Scientist: The target is a hydrogenase maturation protease from Nitrososphaerota, possibly just one domain, and the binder is a nanobody.

Target: MSWREELEKLLAGIPEGGEIVFIGIGNPLRGDDGIGVWIAERLKSAIRRDDVEVFPIGDRVDLLPRILREREPRLIIFFDAADFGGEAGEVKLMPASEASGKTVSTHDIPIELMLKISGVGAPAYVISVQAASIAFGEKLSQRVLKAGEKILEFLAEKLSADRS

Starting nanobody: QVQLVESGGGLVQAGGSLRLSCAASGFISSNALMHWYRQAPGKEREWVAAIDTGDGSTHYADSVKGRFTISRDNAKNTVYLQMNSLKPEDTAVYYCNVMQPNDDGLLDSYWGQGTQVTVSA

A model of the two together, with the target as the first chain:
């Protein structure tokens, strides 16, 4: 099943009026590690729905309890760079529990543990883009940027108010 | 404020064992994660293991799973890392960390000073 099919299934499973939270993480100053923030910033600008919130938090994972406790979302989706052994720009959607050890900033604690101590019970997933390079000062690589554009286009289409 | 002091590091031969301790002072939430991290020379700091103060669950990085065990003594407010079957690649400074929510809705993070572990071939 492609990441698009899996994501569409997740979005379709949300009850009417259920809130979705998107969170972009990573470091925009470190090459492909900036893709999560890049997607989140542009998605935030594109979305015009009351039931969708987008937070490009970068490395500010300390904000998670503040963002998530009082919203009680039905679904949480992170955008992040990863190293899961794929081709540069390859996209995977996985439960937060399966993303552990694969994100580019995985020298920190797993996302699932951060959510646990933030008091979050909602299902959480990560849309991961396989990084080519995370060197300081570099721009996003072409393959990673293209993947980000595809993710953005898909989500903008599926979450557009014009479709309801 | 939380203060953390690690101890138990040293020099050990490959295949050997060490037990690290982290003594915590100050308030530790019943909704916190207590961690071990390590940093080898010239490498980024990496997460090793965690224990949840709420339910006692333990979590491990793949590189140490089956060899290392994290545990906690609530009475002494101390976290341990039992390291067995040590390899030269385990050579690093080991750091204790506590992460917990605060009243402002943020996650606080506190670090110890580290303890050196050296595994000789």
């Amino acid at each position: 099943m492609s990441w698009r099919e899996e994501l569409e299934k997740l979005l379709a499973g949300i009850p009417e009026g259920g809130e979705i939270v998107f969170i972009g993480i990573g470091n925009p100053l470190r090459g492909d590690d900036g893709i999560g923030v890049w997607i989140a910033e542009r998605l935030k600008s594109a979305i015009r729905r009351d039931d969708v919130e987008v937070f490009p938090i970068g490395d500010r994972v300390d904000l998670l309890p503040r963002i998530l406790r009082e919203r009680e979302p039905r679904l949480i989706i992170f955008f992040d760079a990863a190293d899961f052994g794929g081709e540069a720009g390859e996209v995977k959607l996985m439960p937060a529990s399966e993303a552990s050890g694969k994100t580019v900033s995985t020298h920190d604690i797993p996302i699932e543990l951060m959510l646990k101590i933030s008091g979050v019970g909602a299902p959480a997933y990560v849309i991961s883009v396989q990084a080519a390079s995370i060197a300081f000062g570099e721009k996003l690589s072409q393959r990673v940027l293209k993947a980000g554009e595809k993710i953005l286009e898909f989500l903008a289409e599926k979450l557009s108010a014009d479709r309801s | 404020q939380v203060q953390l002091v690690e101890s138990g590091g040293g020099l050990v031969q490959a295949g050997g064992s060490l037990r690290l301790s982290c003594a915590a002072s100050g308030f530790i939430s019943s909704n916190a994660l207590m961690h071990w991290y390590r940093q080898a020379p010239g490498k980024e700091r990496e997460w090793v293991a965690a224990i949840d103060t709420g339910d006692g669950s333990t979590h491990y990085a793949d590189s140490v799973k089956g060899r290392f065990t994290i545990s906690r003594d609530n009475a002494k407010n101390t976290v341990y890392l039992q390291m067995n079957s040590l390899k030269p690649e385990d050579t690093a400074v080991y750091y204790c960390n506590v992460m917990q929510p605060n009243d402002d809705g943020l996650l606080d993070s506190y670090w110890g000073q580290g303890t050196q572990v050296t595994v000789s071939a």

Where do they meet?

Colleague: At target helices bearing D62, P65, R66, R69, L113, K116 and I117, and loops bearing R30 and H107 to P110. Numbering runs sequentially along each chain, not by an antibody scheme. All structures and outcomes here are computed rather than measured.

Scientist: How does the nanobody mutant D52N/G105I fare?

Colleague: It ranks worse than the start. In CDR2, N52 gives up the salt bridge to target K116. In CDR3, I105 keeps a backbone hydrogen bond with target R66 and adds packing on R66 and R69. Either swap could be responsible.

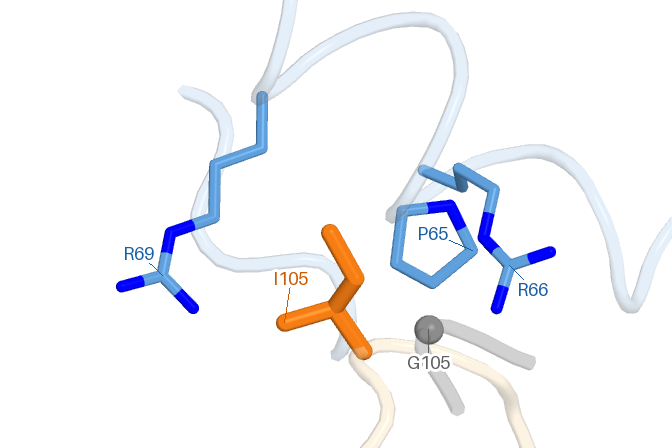
G105I beside target P65, R66 and R69, with the old side chain gray, the new one orange and target residues blue. Throughout, dashed lines are the polar contacts of just the one model drawn; only those that persist from model to model count as bonds in the text.

Scientist: What about A32V/M99G?

Colleague: That ranks far worse, with no reliable binding pose. CDR1's A32 only grazes target I117, whereas CDR3's M99 lies against I109 and I117. Glycine removes that hydrophobic cover, a plausible cause, though valine may contribute.

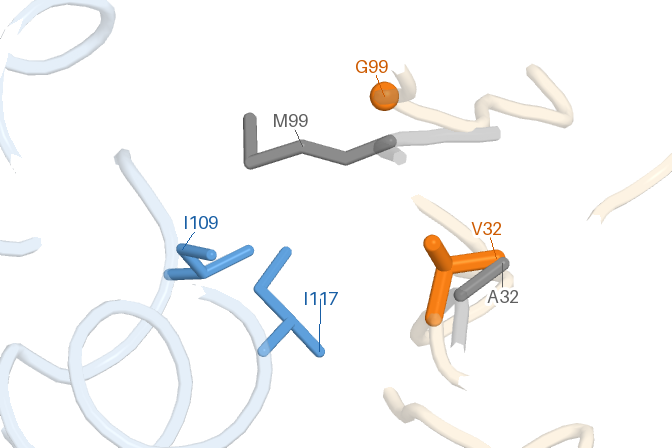
A32V/M99G laid onto the earlier pose, near target I109 and I117.

Scientist: And L33H in CDR1?

Colleague: It also ranks far worse, and its placement is uncertain. Leucine rests on target L113 and I117, a greasy surface that probably accommodates a polar ring poorly.

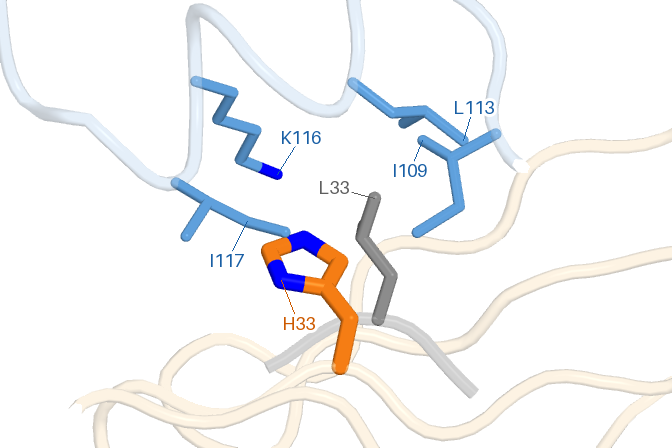
L33H among target I109, L113, K116 and I117.

Scientist: What does D52H do?

Colleague: It ranks better and becomes the current lead. Histidine loses the salt bridge but still packs on target K116, so that charge pair is dispensable. Perhaps the ring suits lysine's hydrocarbon stem, while the binder's D55 still pairs with its charge.

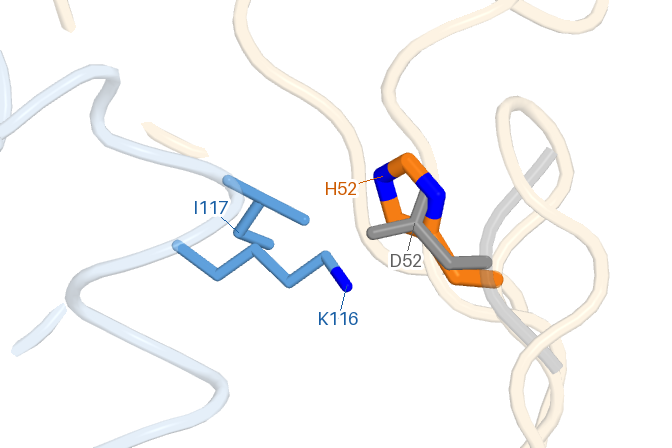
D52H beside target K116 and I117.

Scientist: Adding P101V/G105D in CDR3?

Colleague: The mutant ranks better, and both swaps carry forward. Proline only brushes target I117, but valine packs on P65 and R69. D105 keeps the backbone bond with target R66, leans on it and forms a salt bridge with R69. An acid suits these arginines, though the credit can't be divided.

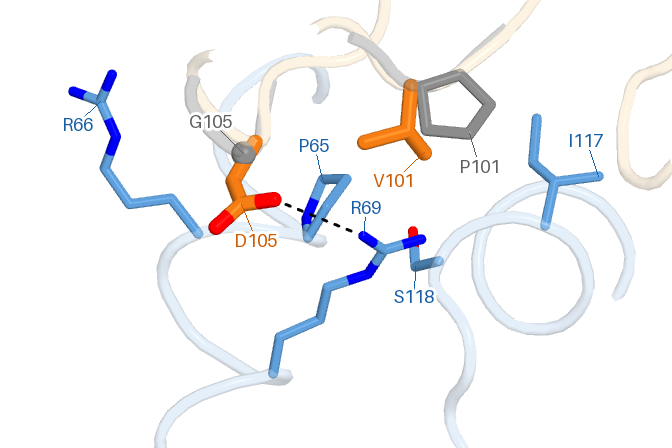
P101V/G105D near target P65, R66, R69 and I117.

Scientist: Then V101Y?

Colleague: Tyrosine ranks worse than the current lead. It leaves target R69, hydrogen-bonds to D62's backbone and packs on D62, P65 and I117. Meanwhile the binder's M99 loses I117 and its D105 loses R66, suggesting that the ring displaces its neighbors.

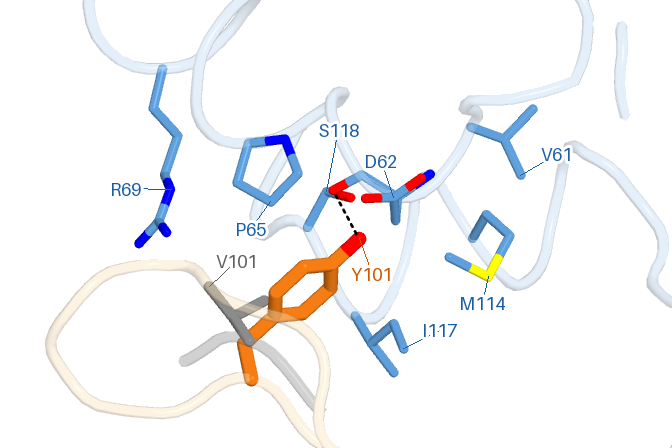
V101Y near target D62, P65, R69 and I117.

Scientist: How about A32P/D104Y?

Colleague: This pair ranks worse. P32 still only grazes target I117, and Y104 keeps the backbone bond to R66. The binder's N31 loses its hold on I117, however, possibly because proline reshapes CDR1.

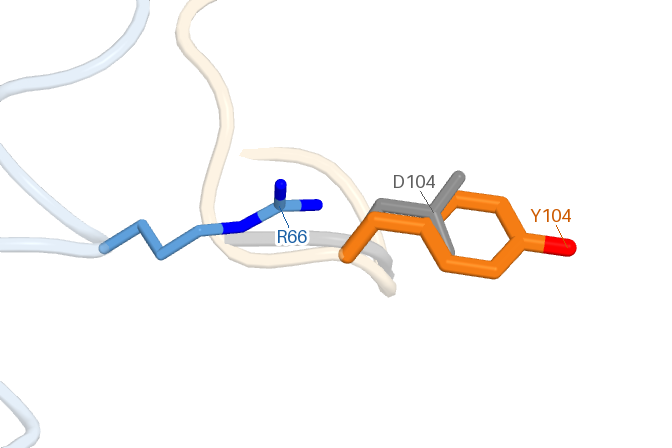
D104Y beside target R66.

Scientist: And S29P/H35V in CDR1?

Colleague: It ranks better and takes over as the current lead. Position 29 has no lasting target contact either way, while valine, like histidine, packs on target I109. The binder's N31 gains a hydrogen bond to target K116's backbone. Valine may suit isoleucine better, or proline may steady the loop.

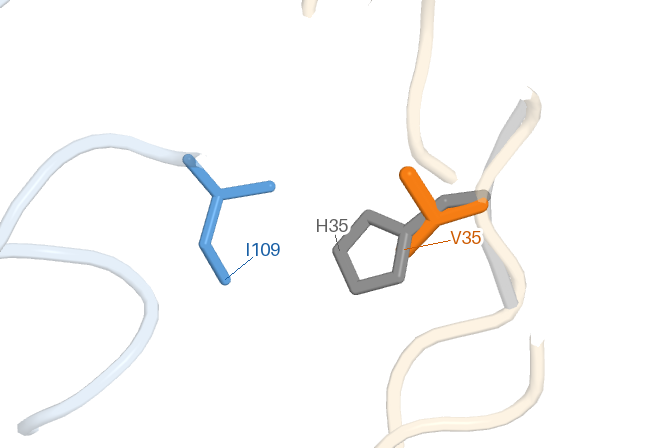
H35V beside target I109.

Scientist: What happens with D55Q?

Colleague: It ranks about the same, so D55 stays. A hydrogen bond replaces the salt bridge to target K116, and a neutral partner seems sufficient.

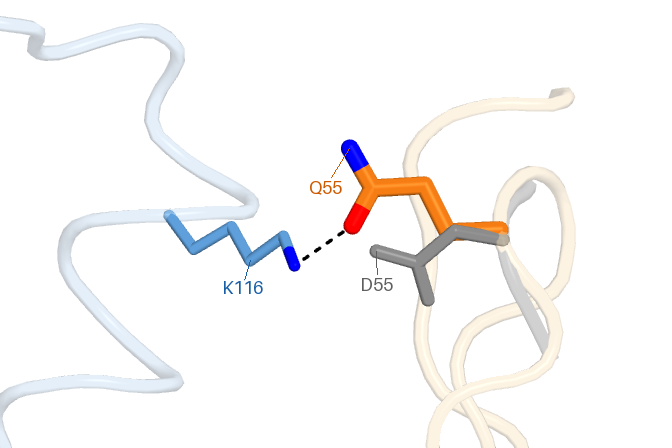
D55Q beside target K116.

Scientist: M99I?

Colleague: The ranking holds level, and methionine stays. Isoleucine covers the same target residues, I109 and I117, so hydrophobic bulk may matter more than exact shape.

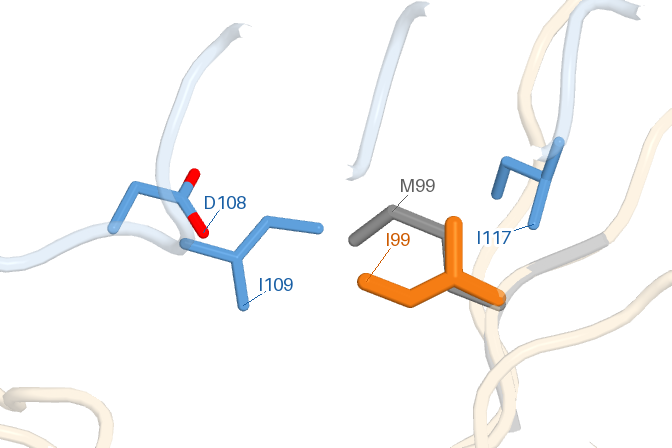
M99I near target D108, I109 and I117.

Scientist: What of A32I/V101Y?

Colleague: Together they rank far worse. I32 hardly reaches target I117, while tyrosine again leaves R69 and spreads from D62 to S118. In the framework, Y37 loses target D108 and E46 loses H107. The added bulk may shift the whole binder.

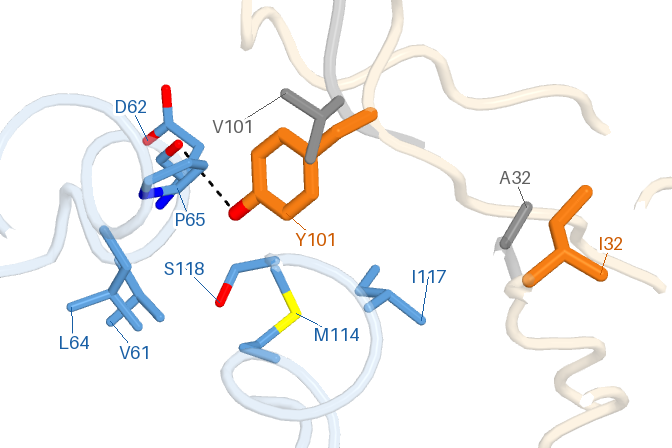
A32I/V101Y near target D62, P65, M114, I117 and S118.

Scientist: And L33G/D55N?

Colleague: It ranks about the same and isn't kept. Glycine largely gives up target L113 and I117, and asparagine loses the K116 salt bridge. The contacts don't explain why this costs so little, but leucine's packing appears dispensable here.

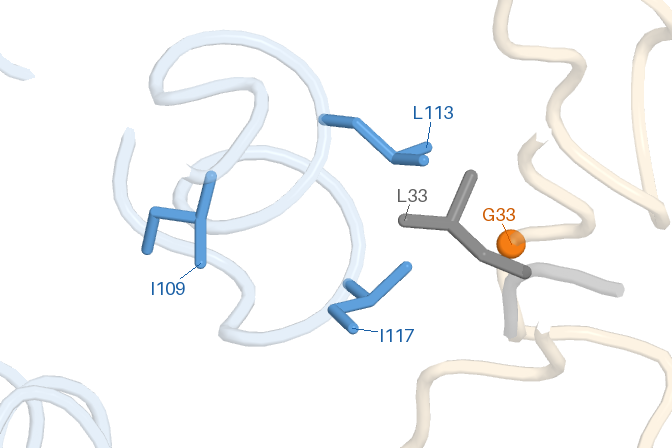
L33G near target I109, L113 and I117.

Scientist: How does N31L/V101Q do?

Colleague: That mutant ranks worse. L31 trades the bond to target K116's backbone and packing on I117 for contact with G119. Q101 keeps target P65 but leaves R69, bonding to the backbone of I117 and S118. Those new bonds apparently don't offset the losses.

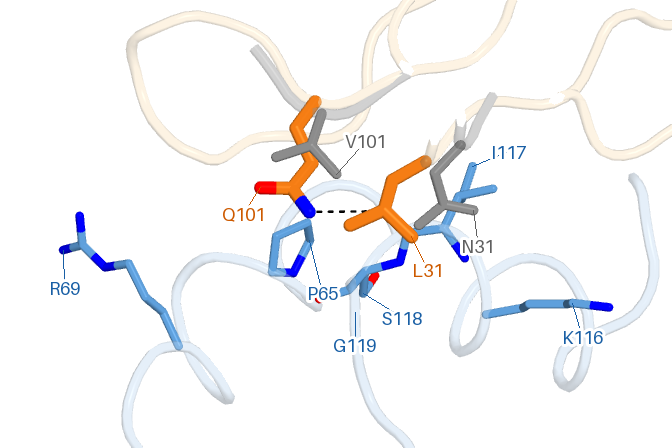
N31L/V101Q near target P65, R69, K116, I117, S118 and G119.

Scientist: What about L33I?

Colleague: It ties with the current lead, which stands. Isoleucine keeps target L113 and I117 and adds I109, while the binder's Y37 loses D108. Another aliphatic side chain seems to fit comparably.

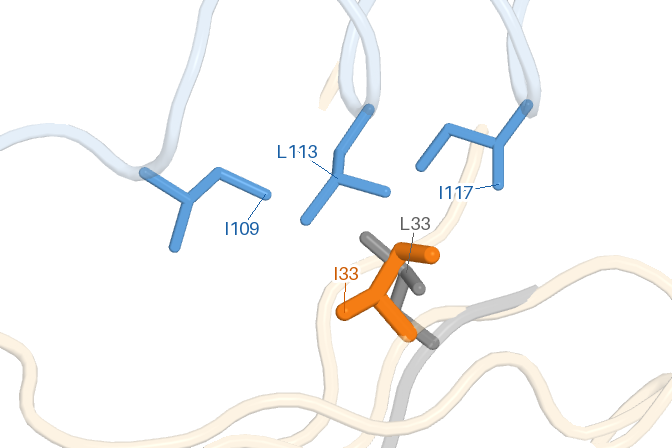
L33I against target I109, L113 and I117.

Scientist: And N31I/H52I?

Colleague: The ranking barely moves, so neither is kept. I31 loses the bond to target K116's backbone but stays on I117. I52 packs on K116 as histidine does, consistent with packing being what counts there.

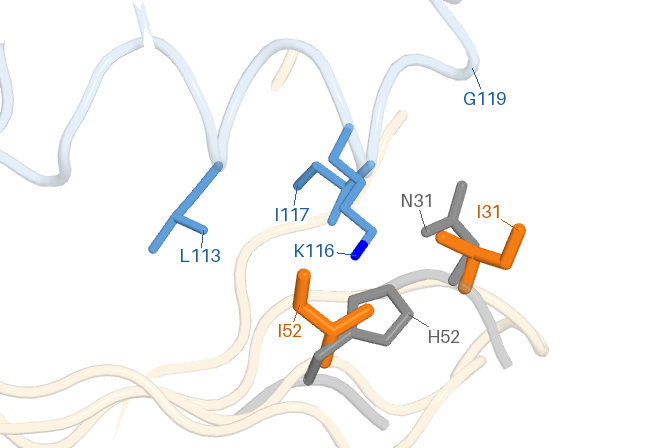
N31I/H52I near target L113, K116, I117 and G119.

Scientist: L33R?

Colleague: Arginine ranks far worse and yields no trustworthy pose. It would put a long, charged side chain against target L113 and I117. Since glycine is tolerated, the trouble is probably polar bulk rather than lost leucine contacts.

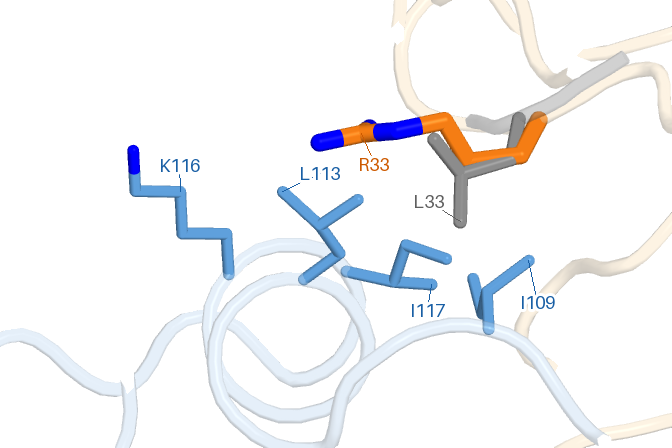
L33R among target I109, L113, K116 and I117.

Scientist: And D104E/L106M in CDR3?

Colleague: They rank about the same and aren't adopted. E104 keeps the backbone bond to target R66, and M106 adds D62 to leucine's contacts with L63 and R66. Both swaps preserve the chemistry, which may explain the tie.

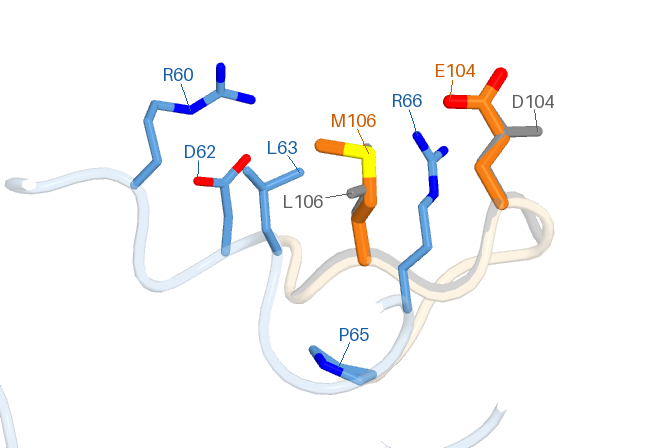
D104E/L106M near target D62, L63 and R66.

Scientist: Which design is best overall?

Colleague: The one carrying S29P/H35V/D52H/P101V/G105D. It ranks far better than the start, with a confidently predicted interface.

Its sequence: QVQLVESGGGLVQAGGSLRLSCAASGFIPSNALMVWYRQAPGKEREWVAAIHTGDGSTHYADSVKGRFTISRDNAKNTVYLQMNSLKPEDTAVYYCNVMQVNDDDLLDSYWGQGTQVTVSA

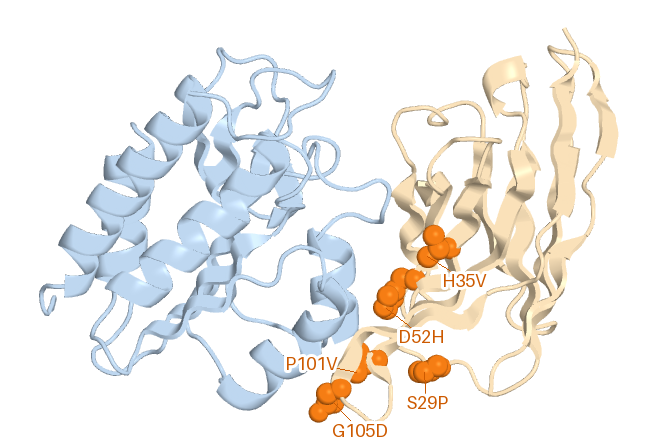
The final complex, with the target pale blue, the binder pale orange and side chains changed from the start as orange spheres.

Scientist: So what does this target want?

Colleague: The predictions favor hydrophobic cover over target I109, L113 and I117, from valine at binder position 35, methionine or isoleucine at 99, and leucine or isoleucine at 33. Target K116 suits a packing side chain at 52, such as histidine, with aspartate or glutamine at 55.

Along the target's D62 to R69 helix, they favor compact V101 together with acidic D105, and CDR3 backbone bonds to R66 and D62. The binder's L106 and L107 pack there, and its framework residues Y37, E44 and W47 hold the loops around target R30, H107 and D108, though L107 and that trio go untested.

Avoid histidine or arginine at binder position 33 and tyrosine at 101. Be wary of glycine at 99, glutamine at 101 and replacing A32, although those appear only in paired swaps.